Designing a nanobody against an antitoxin toxin-binding domain

A tryptophan in the target's C-terminal tail is the most distinctive residue of this binding site, which also takes in nearby helices and loops. The target is an antitoxin Xre/MbcA/ParS-like toxin-binding domain-containing protein from Gammaproteobacteria, and the binder is a 119-residue nanobody. Every structure and binding outcome here comes from computation rather than experiment.

Target sequence: MRAEPSTIENHTAAVLDAAERICASRVQTRTWFHNEPIDVFDGQTAEQLVAAGHTEALCRYLRSLDAGWLG

Starting nanobody: QVQLQESGGGLVQAGGSLRLSCAASGYTYNIDENAWYRQAPGKEREFVAAILSAGLIKYADSVKGRFTISRDNAKNTVYLQMNSLKPEDTAVYYCAARVRIGGGYYDYWGQGTQVTVSS

Structure prediction before any mutation:
Amino acid sequence: MRAEPSTIENHTAAVLDAAERICASRVQTRTWFHNEPIDVFDGQTAEQLVAAGHTEALCRYLRSLDAGWLG
Amino acid sequence: QVQLQESGGGLVQAGGSLRLSCAASGYTYNIDENAWYRQAPGKEREFVAAILSAGLIKYADSVKGRFTISRDNAKNTVYLQMNSLKPEDTAVYYCAARVRIGGGYYDYWGQGTQVTVSS
Repeated sequence: MRAEPSTIENHTAAVLDAAERICASRVQTRTWFHNEPIDVFDGQTAEQLVAAGHTEALCRYLRSLDAGWLG
Repeated sequence: QVQLQESGGGLVQAGGSLRLSCAASGYTYNIDENAWYRQAPGKEREFVAAILSAGLIKYADSVKGRFTISRDNAKNTVYLQMNSLKPEDTAVYYCAARVRIGGGYYDYWGQGTQVTVSS
């Protein structure tokens, strides 16, 4: 597996899309992506996780949150 | 065990603001997510806002842009800032916490605080 600039952009978009489905706010999602430490991923931000190749794991985790409290 | 205590409810004019507080006590160490729900007489309980795991925040469409949920971890307190209040916001507001215990989750609820918005 190799990472190219366009591949990183696609992974970033996938994460942003998954998070925006939850919060319905582009501004919140981008702020979260760059700044919010995520405890279950050892305090890494979403941006750091994408850069480290953990996009799929993060997206699965976000989908699990989306199914949460509304049920 | 977690205990949740809401405060800050009351009577307010339409267009006004209120801030609800939800203080948590007991085994608050494992609180993973926090939420606010509301229930008006004769209606089903309705989701209002949540702070999810990962720090993402979700709002019901009916309150987005007017309500803000926040959390002060040092005080174990969750807030709901309600601005531009409408008579339709009249309800009993409940806070909730999802706690991780022994590999599972338990949901704890407060007893509720009344919010009444007059025209």

Numbering runs sequentially along each chain, without an antibody scheme. At the start, binder E33, A35, Y37, F47, A50, A96 and R98 surround the tryptophan, target W69, while CDR2 lies against target I22, W32, Y61 and L65. Each step edits the incumbent, the best design so far, and is compared with it. Edited positions always belong to the binder.

Step 1 is L to Q at position 56, in CDR2. According to the structural model, this edit decreases binding. The leucine rests against target A19, I22 and W32, whereas the glutamine variant cannot be placed reliably. A polar amide probably suits this nonpolar patch poorly, and L56 stays.

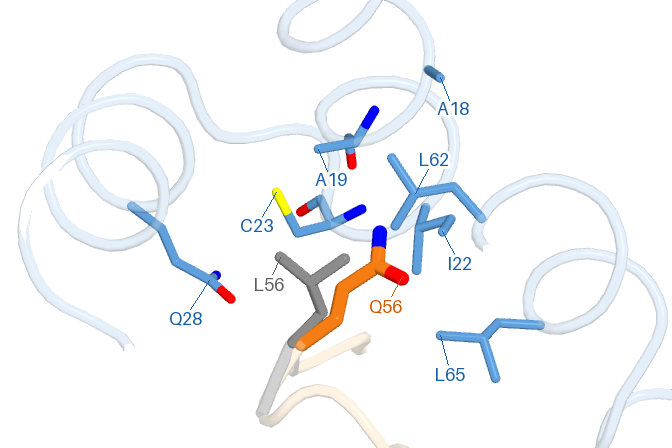
L to Q at position 56, overlaid on the earlier pose near target A19, I22, C23 and Q28, with the old side chain gray, the new one orange and target residues blue. In every panel, a dashed line is a polar contact in that particular model; only those that persist from model to model count as bonds in the text.

Step 2 combines L to F at position 52, A to M at 54, I to S at 57 and K to R at 58, all in CDR2. With these edits, the target is expected to be held more tightly. Position 52 shifts from target L65 to I22. Binder M54 keeps the backbone hydrogen bond to target W32 and the contact with Y61, and also reaches I22, L62 and L65. Binder S57 preserves the backbone bond to target Q28. Position 58 gives up a salt bridge with target D66 and packing against I22 and L70, instead hydrogen bonding to the backbone of R21 and I22 and touching C23.

Elsewhere, binder Y37 loses its bond to the target W69 backbone. Fuller coverage of the hydrophobic surface may outweigh the losses, though no single edit can take the credit. This variant becomes the incumbent.

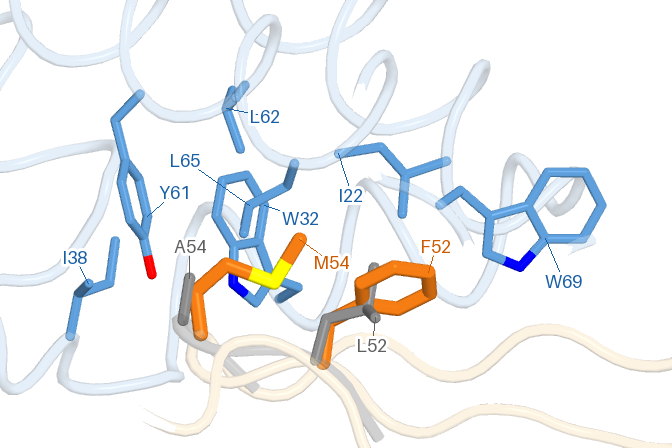
A to M at position 54 and L to F at 52, with target I22, W32, Y61, L62 and L65.

Step 3 makes F to D at position 52 and M to Y at 54, plus R to H at 100 and Y to S at 105 in CDR3. From what the model says, the set likely diminishes binding greatly. No dependable pose emerges. The edits put a charge where phenylalanine met target I22, enlarge position 54 and replace the residues that hydrogen bond to target S64. Any of these could contribute, and none is kept.

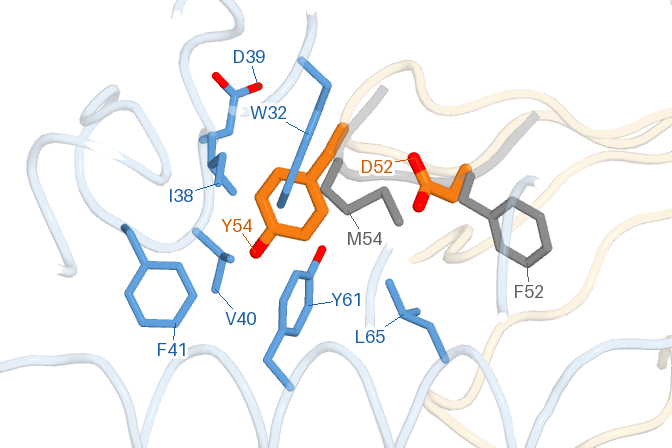
M to Y at position 54 and F to D at 52, overlaid on the earlier pose near target W32, I38, Y61 and L65.

Step 4 is G to K at position 55, in CDR2. This sequence is predicted to bind far more loosely. Glycine only grazes target Q28 and E36, while lysine forms a salt bridge with E36, so the contacts do not explain the loss. The loop may need a backbone shape that glycine adopts most easily. G55 stays.

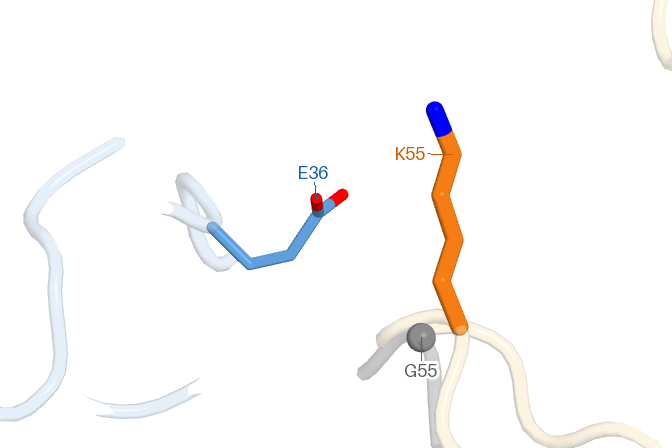
G to K at position 55, beside target E36.

Step 5 is F to M at position 52. Modelled binding strength seems lower than for the incumbent. Methionine keeps the contact with target I22 and adds L65 and W69, but binder R58 loses its bonds to the backbone of target R21 and I22. The rigid ring may help hold that neighboring arrangement, and F52 is retained.

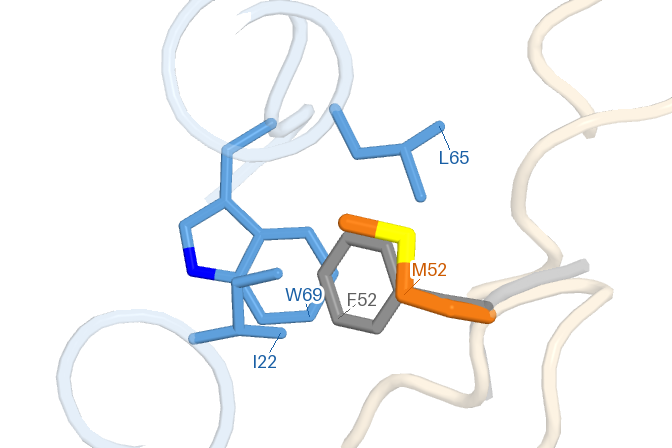
F to M at position 52, with target I22, L65 and W69.

Step 6 is G to R at position 55. The predicted interaction suffers badly. Where glycine sat lightly beside target E36, arginine leaves the nanobody without a trustworthy placement. As with lysine, a complementary charge seems no substitute for glycine, and the edit is dropped.

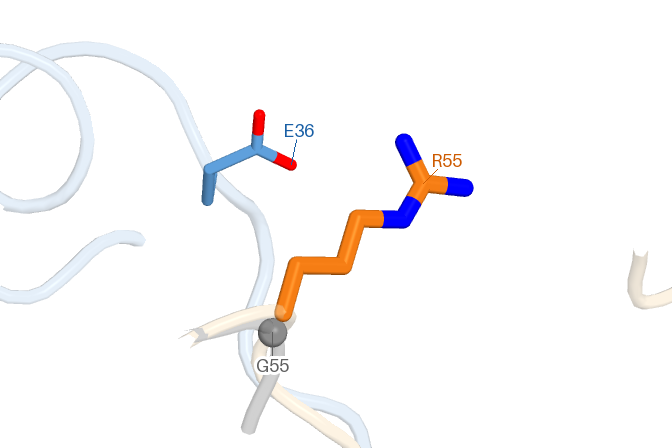
G to R at position 55, beside target E36.

Step 7 is M to Y at position 54 on its own. According to the structural model, it sharply decreases binding. Methionine fits among target I22, Y61, L62 and L65, but the tyrosine variant finds no settled pose. Its broad ring and hydroxyl are probably too much for this pocket. The incumbent stands.

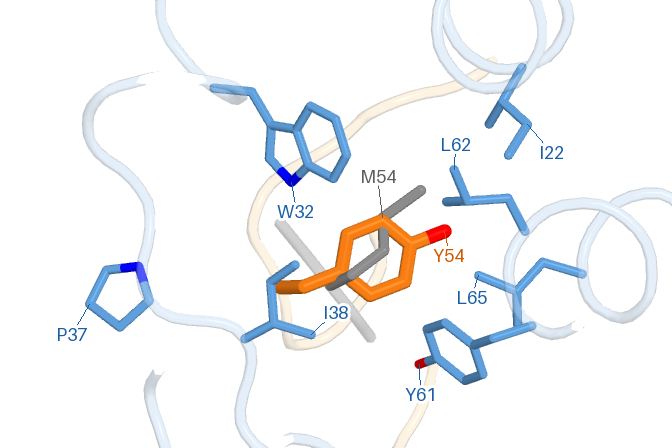
M to Y at position 54, among target I22, W32, Y61, L62 and L65.

Step 8 is Y to L at position 105, in CDR3. Should it be adopted, the target is predicted to be held about equally tightly. Tyrosine hydrogen bonds to the backbone of target S64 and leans on G68, while leucine makes no lasting contact. Those interactions therefore seem to add little. The incumbent keeps Y105.

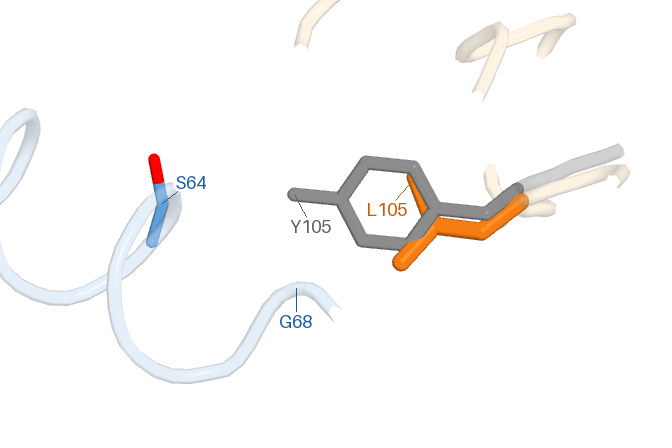
Y to L at position 105, near target S64 and G68.

Step 9 is S to Y at position 53, in CDR2. From what the model says, this likely weakens binding by a wide margin. Serine hydrogen bonds to target Y61, and with tyrosine the complex cannot be modelled confidently. Both carry a hydroxyl, so the short reach of serine is probably what fits. S53 stays.

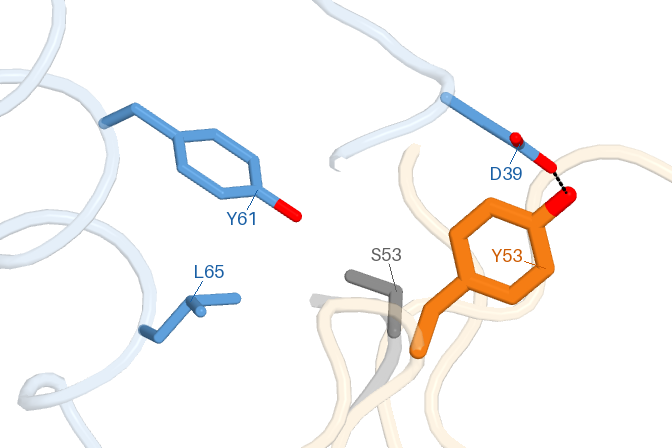
S to Y at position 53, with target D39, Y61 and L65.

Step 10 combines A to V at position 35 in CDR1, M to E at 54, S to E at 57 and D to E at 107 in CDR3. The sequence is computed to bind much more loosely, and it has no reliable pose. In the incumbent, A35 and D107 hardly engage the target, and S57 bonds through its backbone. Burying a charge in the hydrophobic pocket around position 54 is a plausible cause, though it is not tested alone. The set is discarded.

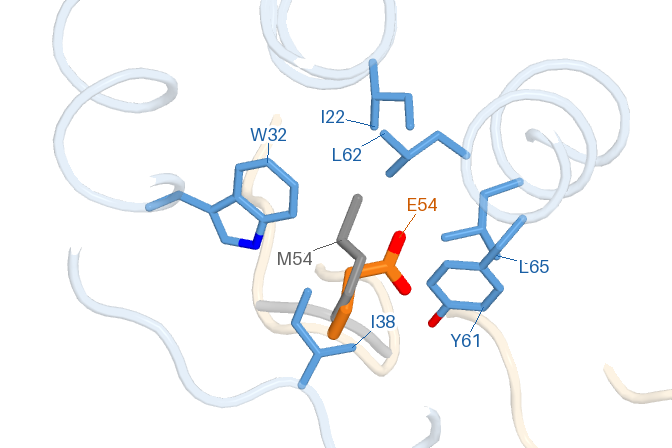
M to E at position 54, overlaid on the earlier pose among target I22, W32, Y61, L62 and L65.

Step 11 makes E to H at position 33 in CDR1, G to R at 55, R to L at 100 and Y to F at 105. Predicted binding strength is far lower than for the incumbent. Histidine meets target W69 and L70 as glutamate did, and binder R55 forms a salt bridge with target E36. The CDR3 edits remove the hydrogen bonds to target S64. Arginine at 55 was very costly alone and could account for the result. Nothing carries forward.

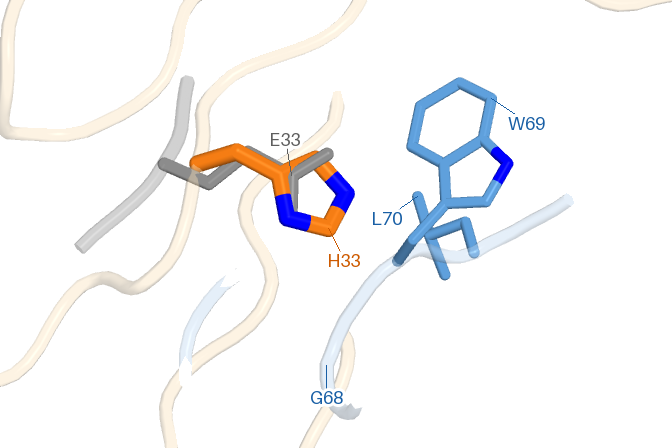
E to H at position 33, with target G68, W69 and L70.

Step 12 is M to I at position 54. The modelled interaction benefits. Isoleucine keeps the backbone bond to target W32 and the contacts with Y61 and L65, while trading I22 and L62 for packing against W32 and I38. Binder L56 also regains target I22, a contact lost in step 2. A compact, branched side chain may fill the pocket with less flexibility to give up. This variant becomes the incumbent.

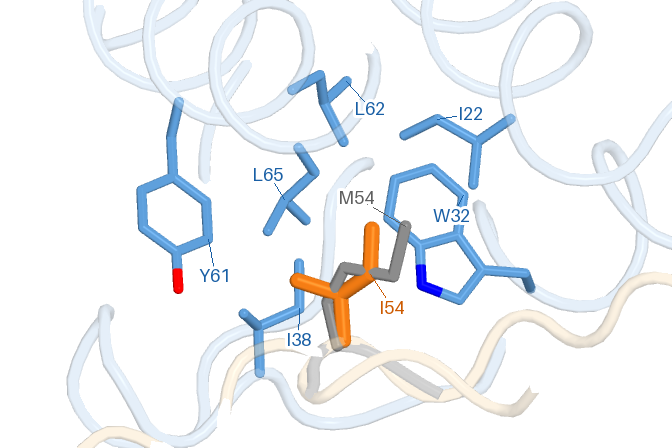
M to I at position 54, among target I22, W32, I38, Y61 and L65.

Step 13 combines A to L at position 35, F to V at 52, S to R at 57 and D to N at 107. According to the structural model, these edits greatly decrease binding. Position 35 still touches target W69, position 52 keeps target I22 and adds L65, and position 57 retains its backbone bond to target Q28. Only position 107 loses its partner, target L70. Such modest changes do not explain so large a drop. The incumbent is unchanged.

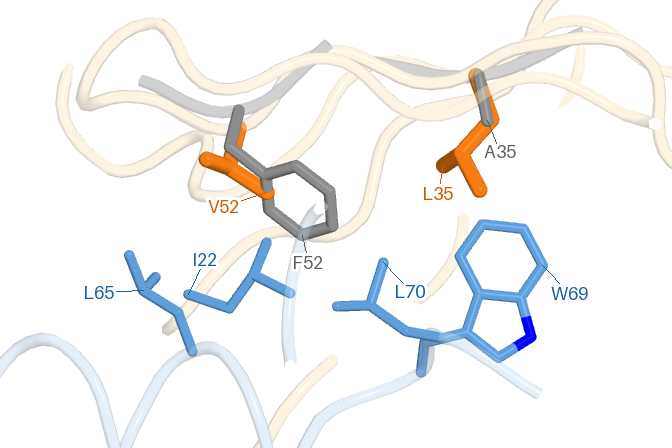
F to V at position 52 and A to L at 35, with target I22, L65, W69 and L70.

Step 14 is E to Y at position 33. With this edit, the target is expected to be held more tightly. In the incumbent, glutamate touches only target W69. Tyrosine lies against both W69 and L70 and hydrogen bonds to the L70 backbone. A ring bearing a hydrogen bond donor appears well matched to a tail of nonpolar side chains and accessible backbone. Binder I54 also gains target L62, while binder L56 lets go of target I22. Y33 joins the incumbent.

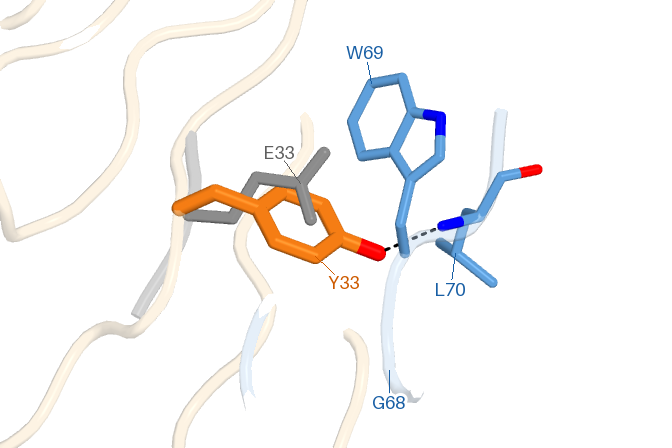
E to Y at position 33, with target G68, W69 and L70.

Step 15 makes Y to P at position 33, S to E at 53, G to L at 55 and R to K at 58. From what the model says, the set likely diminishes binding severely. No credible pose remains. The edits replace the glycine along with the side chains that bond to target L70, Y61, R21 and I22, so the blame cannot be divided. All are dropped.

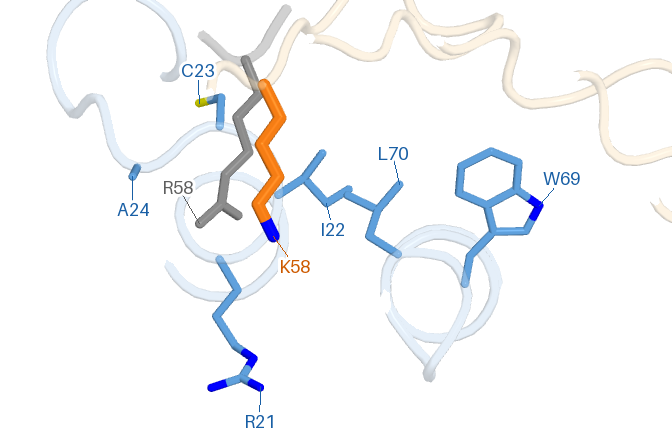
R to K at position 58, near target R21, I22, C23 and W69.

Step 16 is L to A at position 56. This sequence is predicted to bind far more loosely. Leucine spans target A19, C23, Q28 and W32, while alanine reaches only C23. Binder S57 also loses its bond to target Q28, and binder R58 its contact with target C23. Leucine seems both to fill the patch and to position its neighbors, and it stays.

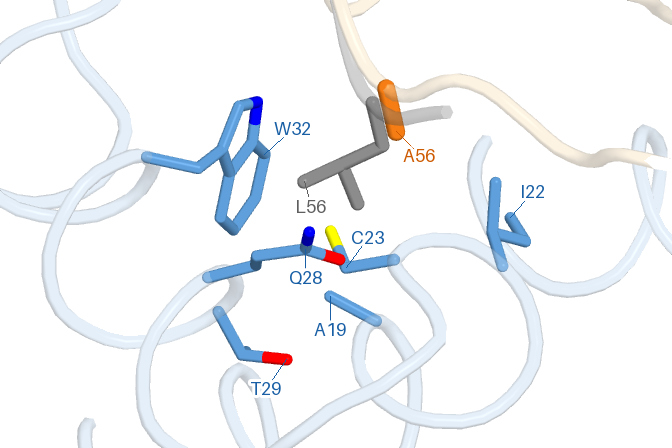
L to A at position 56, with target A19, C23, Q28 and W32.

Step 17 is L to W at position 56. Computed binding strength seems much lower than for the incumbent. The variant cannot be seated with confidence, probably because tryptophan overfills the space between target A19, C23, Q28 and W32. With the alanine and glutamine results, this suggests a need for a medium-sized nonpolar side chain. L56 is kept.

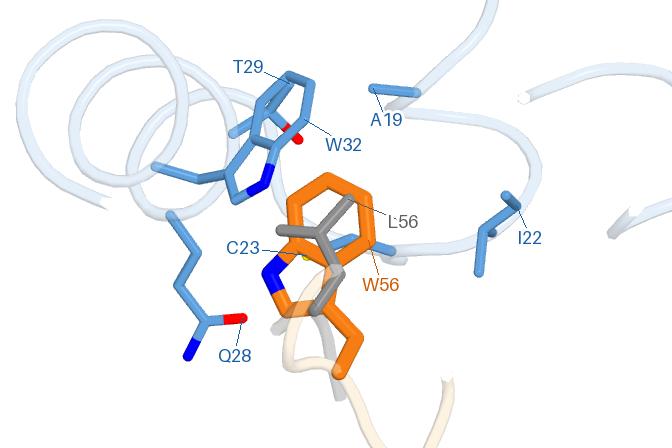
L to W at position 56, with target A19, C23, Q28 and W32.

Step 18 combines G to Y at position 55, S to Q at 57, R to M at 98 in CDR3 and Y to T at 105. The predicted interaction suffers heavily. Binder Y55 gains contacts with target T31, W32, N35 and E36, but the CDR2 hydrogen bonds to target Q28, W32 and Y61 disappear. Binder M98 lacks the arginine's bond to the target G68 backbone and its contact with L70, and position 105 loses a faint touch on target S64. Bulk at 55 may displace the loop, although the edits are not separated. The incumbent stands.

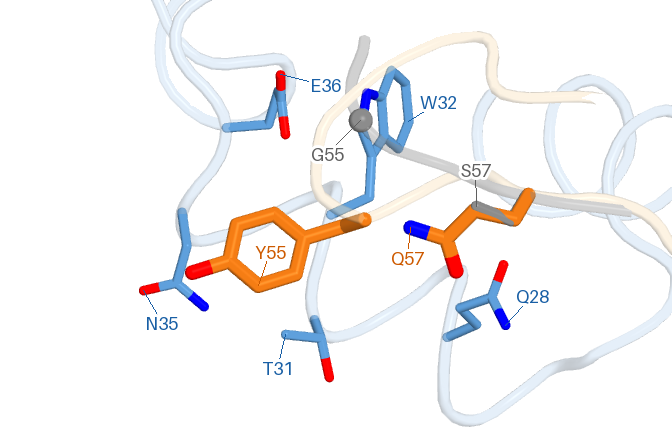
G to Y at position 55 and S to Q at 57, with the old binder overlaid on the new pose near target Q28, T31, W32, N35 and E36.

Step 19 is R to G at position 58. According to the structural model, it strongly decreases binding. Arginine bonds to the backbone of target R21 and I22 and rests against C23 and W69, while the glycine variant has no dependable placement. The long side chain probably ties the end of that target helix to the tail, and R58 is retained.

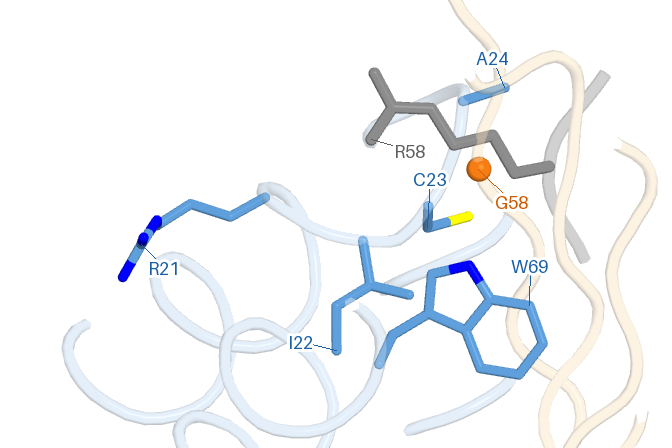
R to G at position 58, near target R21, I22, C23 and W69.

The best design overall is the incumbent from step 14, predicted to bind far better than the start, with moderate confidence in its modelled interface. It carries E to Y at position 33, L to F at 52, A to I at 54, I to S at 57 and K to R at 58.

Final nanobody: QVQLQESGGGLVQAGGSLRLSCAASGYTYNIDYNAWYRQAPGKEREFVAAIFSIGLSRYADSVKGRFTISRDNAKNTVYLQMNSLKPEDTAVYYCAARVRIGGGYYDYWGQGTQVTVSS

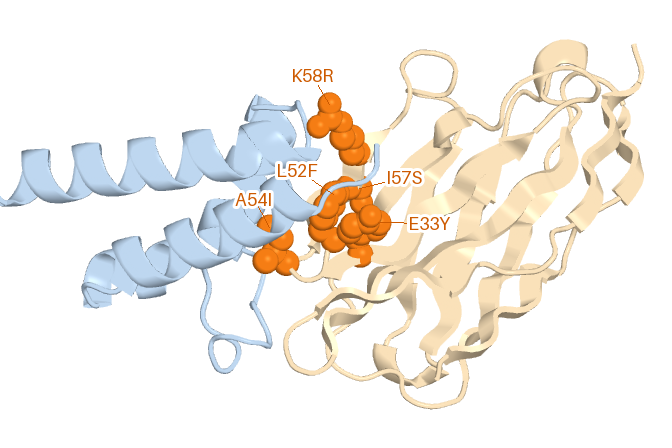
The whole final complex, with the target pale blue, the binder pale orange and side chains that differ from the start as orange spheres.

The predictions favor a binder whose CDR2 fits closely against the target's hydrophobic helical surface. That means phenylalanine at 52 against target I22 and W69, isoleucine at 54 among target W32, Y61, L62 and L65, and leucine at 56 against target A19, C23, Q28 and W32. Around this core they favor serine at 53 for target Y61, glycine at 55, a backbone bond from 57 to target Q28, and arginine at 58 for the backbone of target R21 and I22. The target's W69 and L70 are best served by tyrosine at 33, supported by binder F47, A50 and R98, while position 105 appears more forgiving. The predictions disfavor large rings at 53, 54 or 56, a small or polar residue at 56, loss of the side chain at 58, and every replacement tried for G55, even one that gains a salt bridge.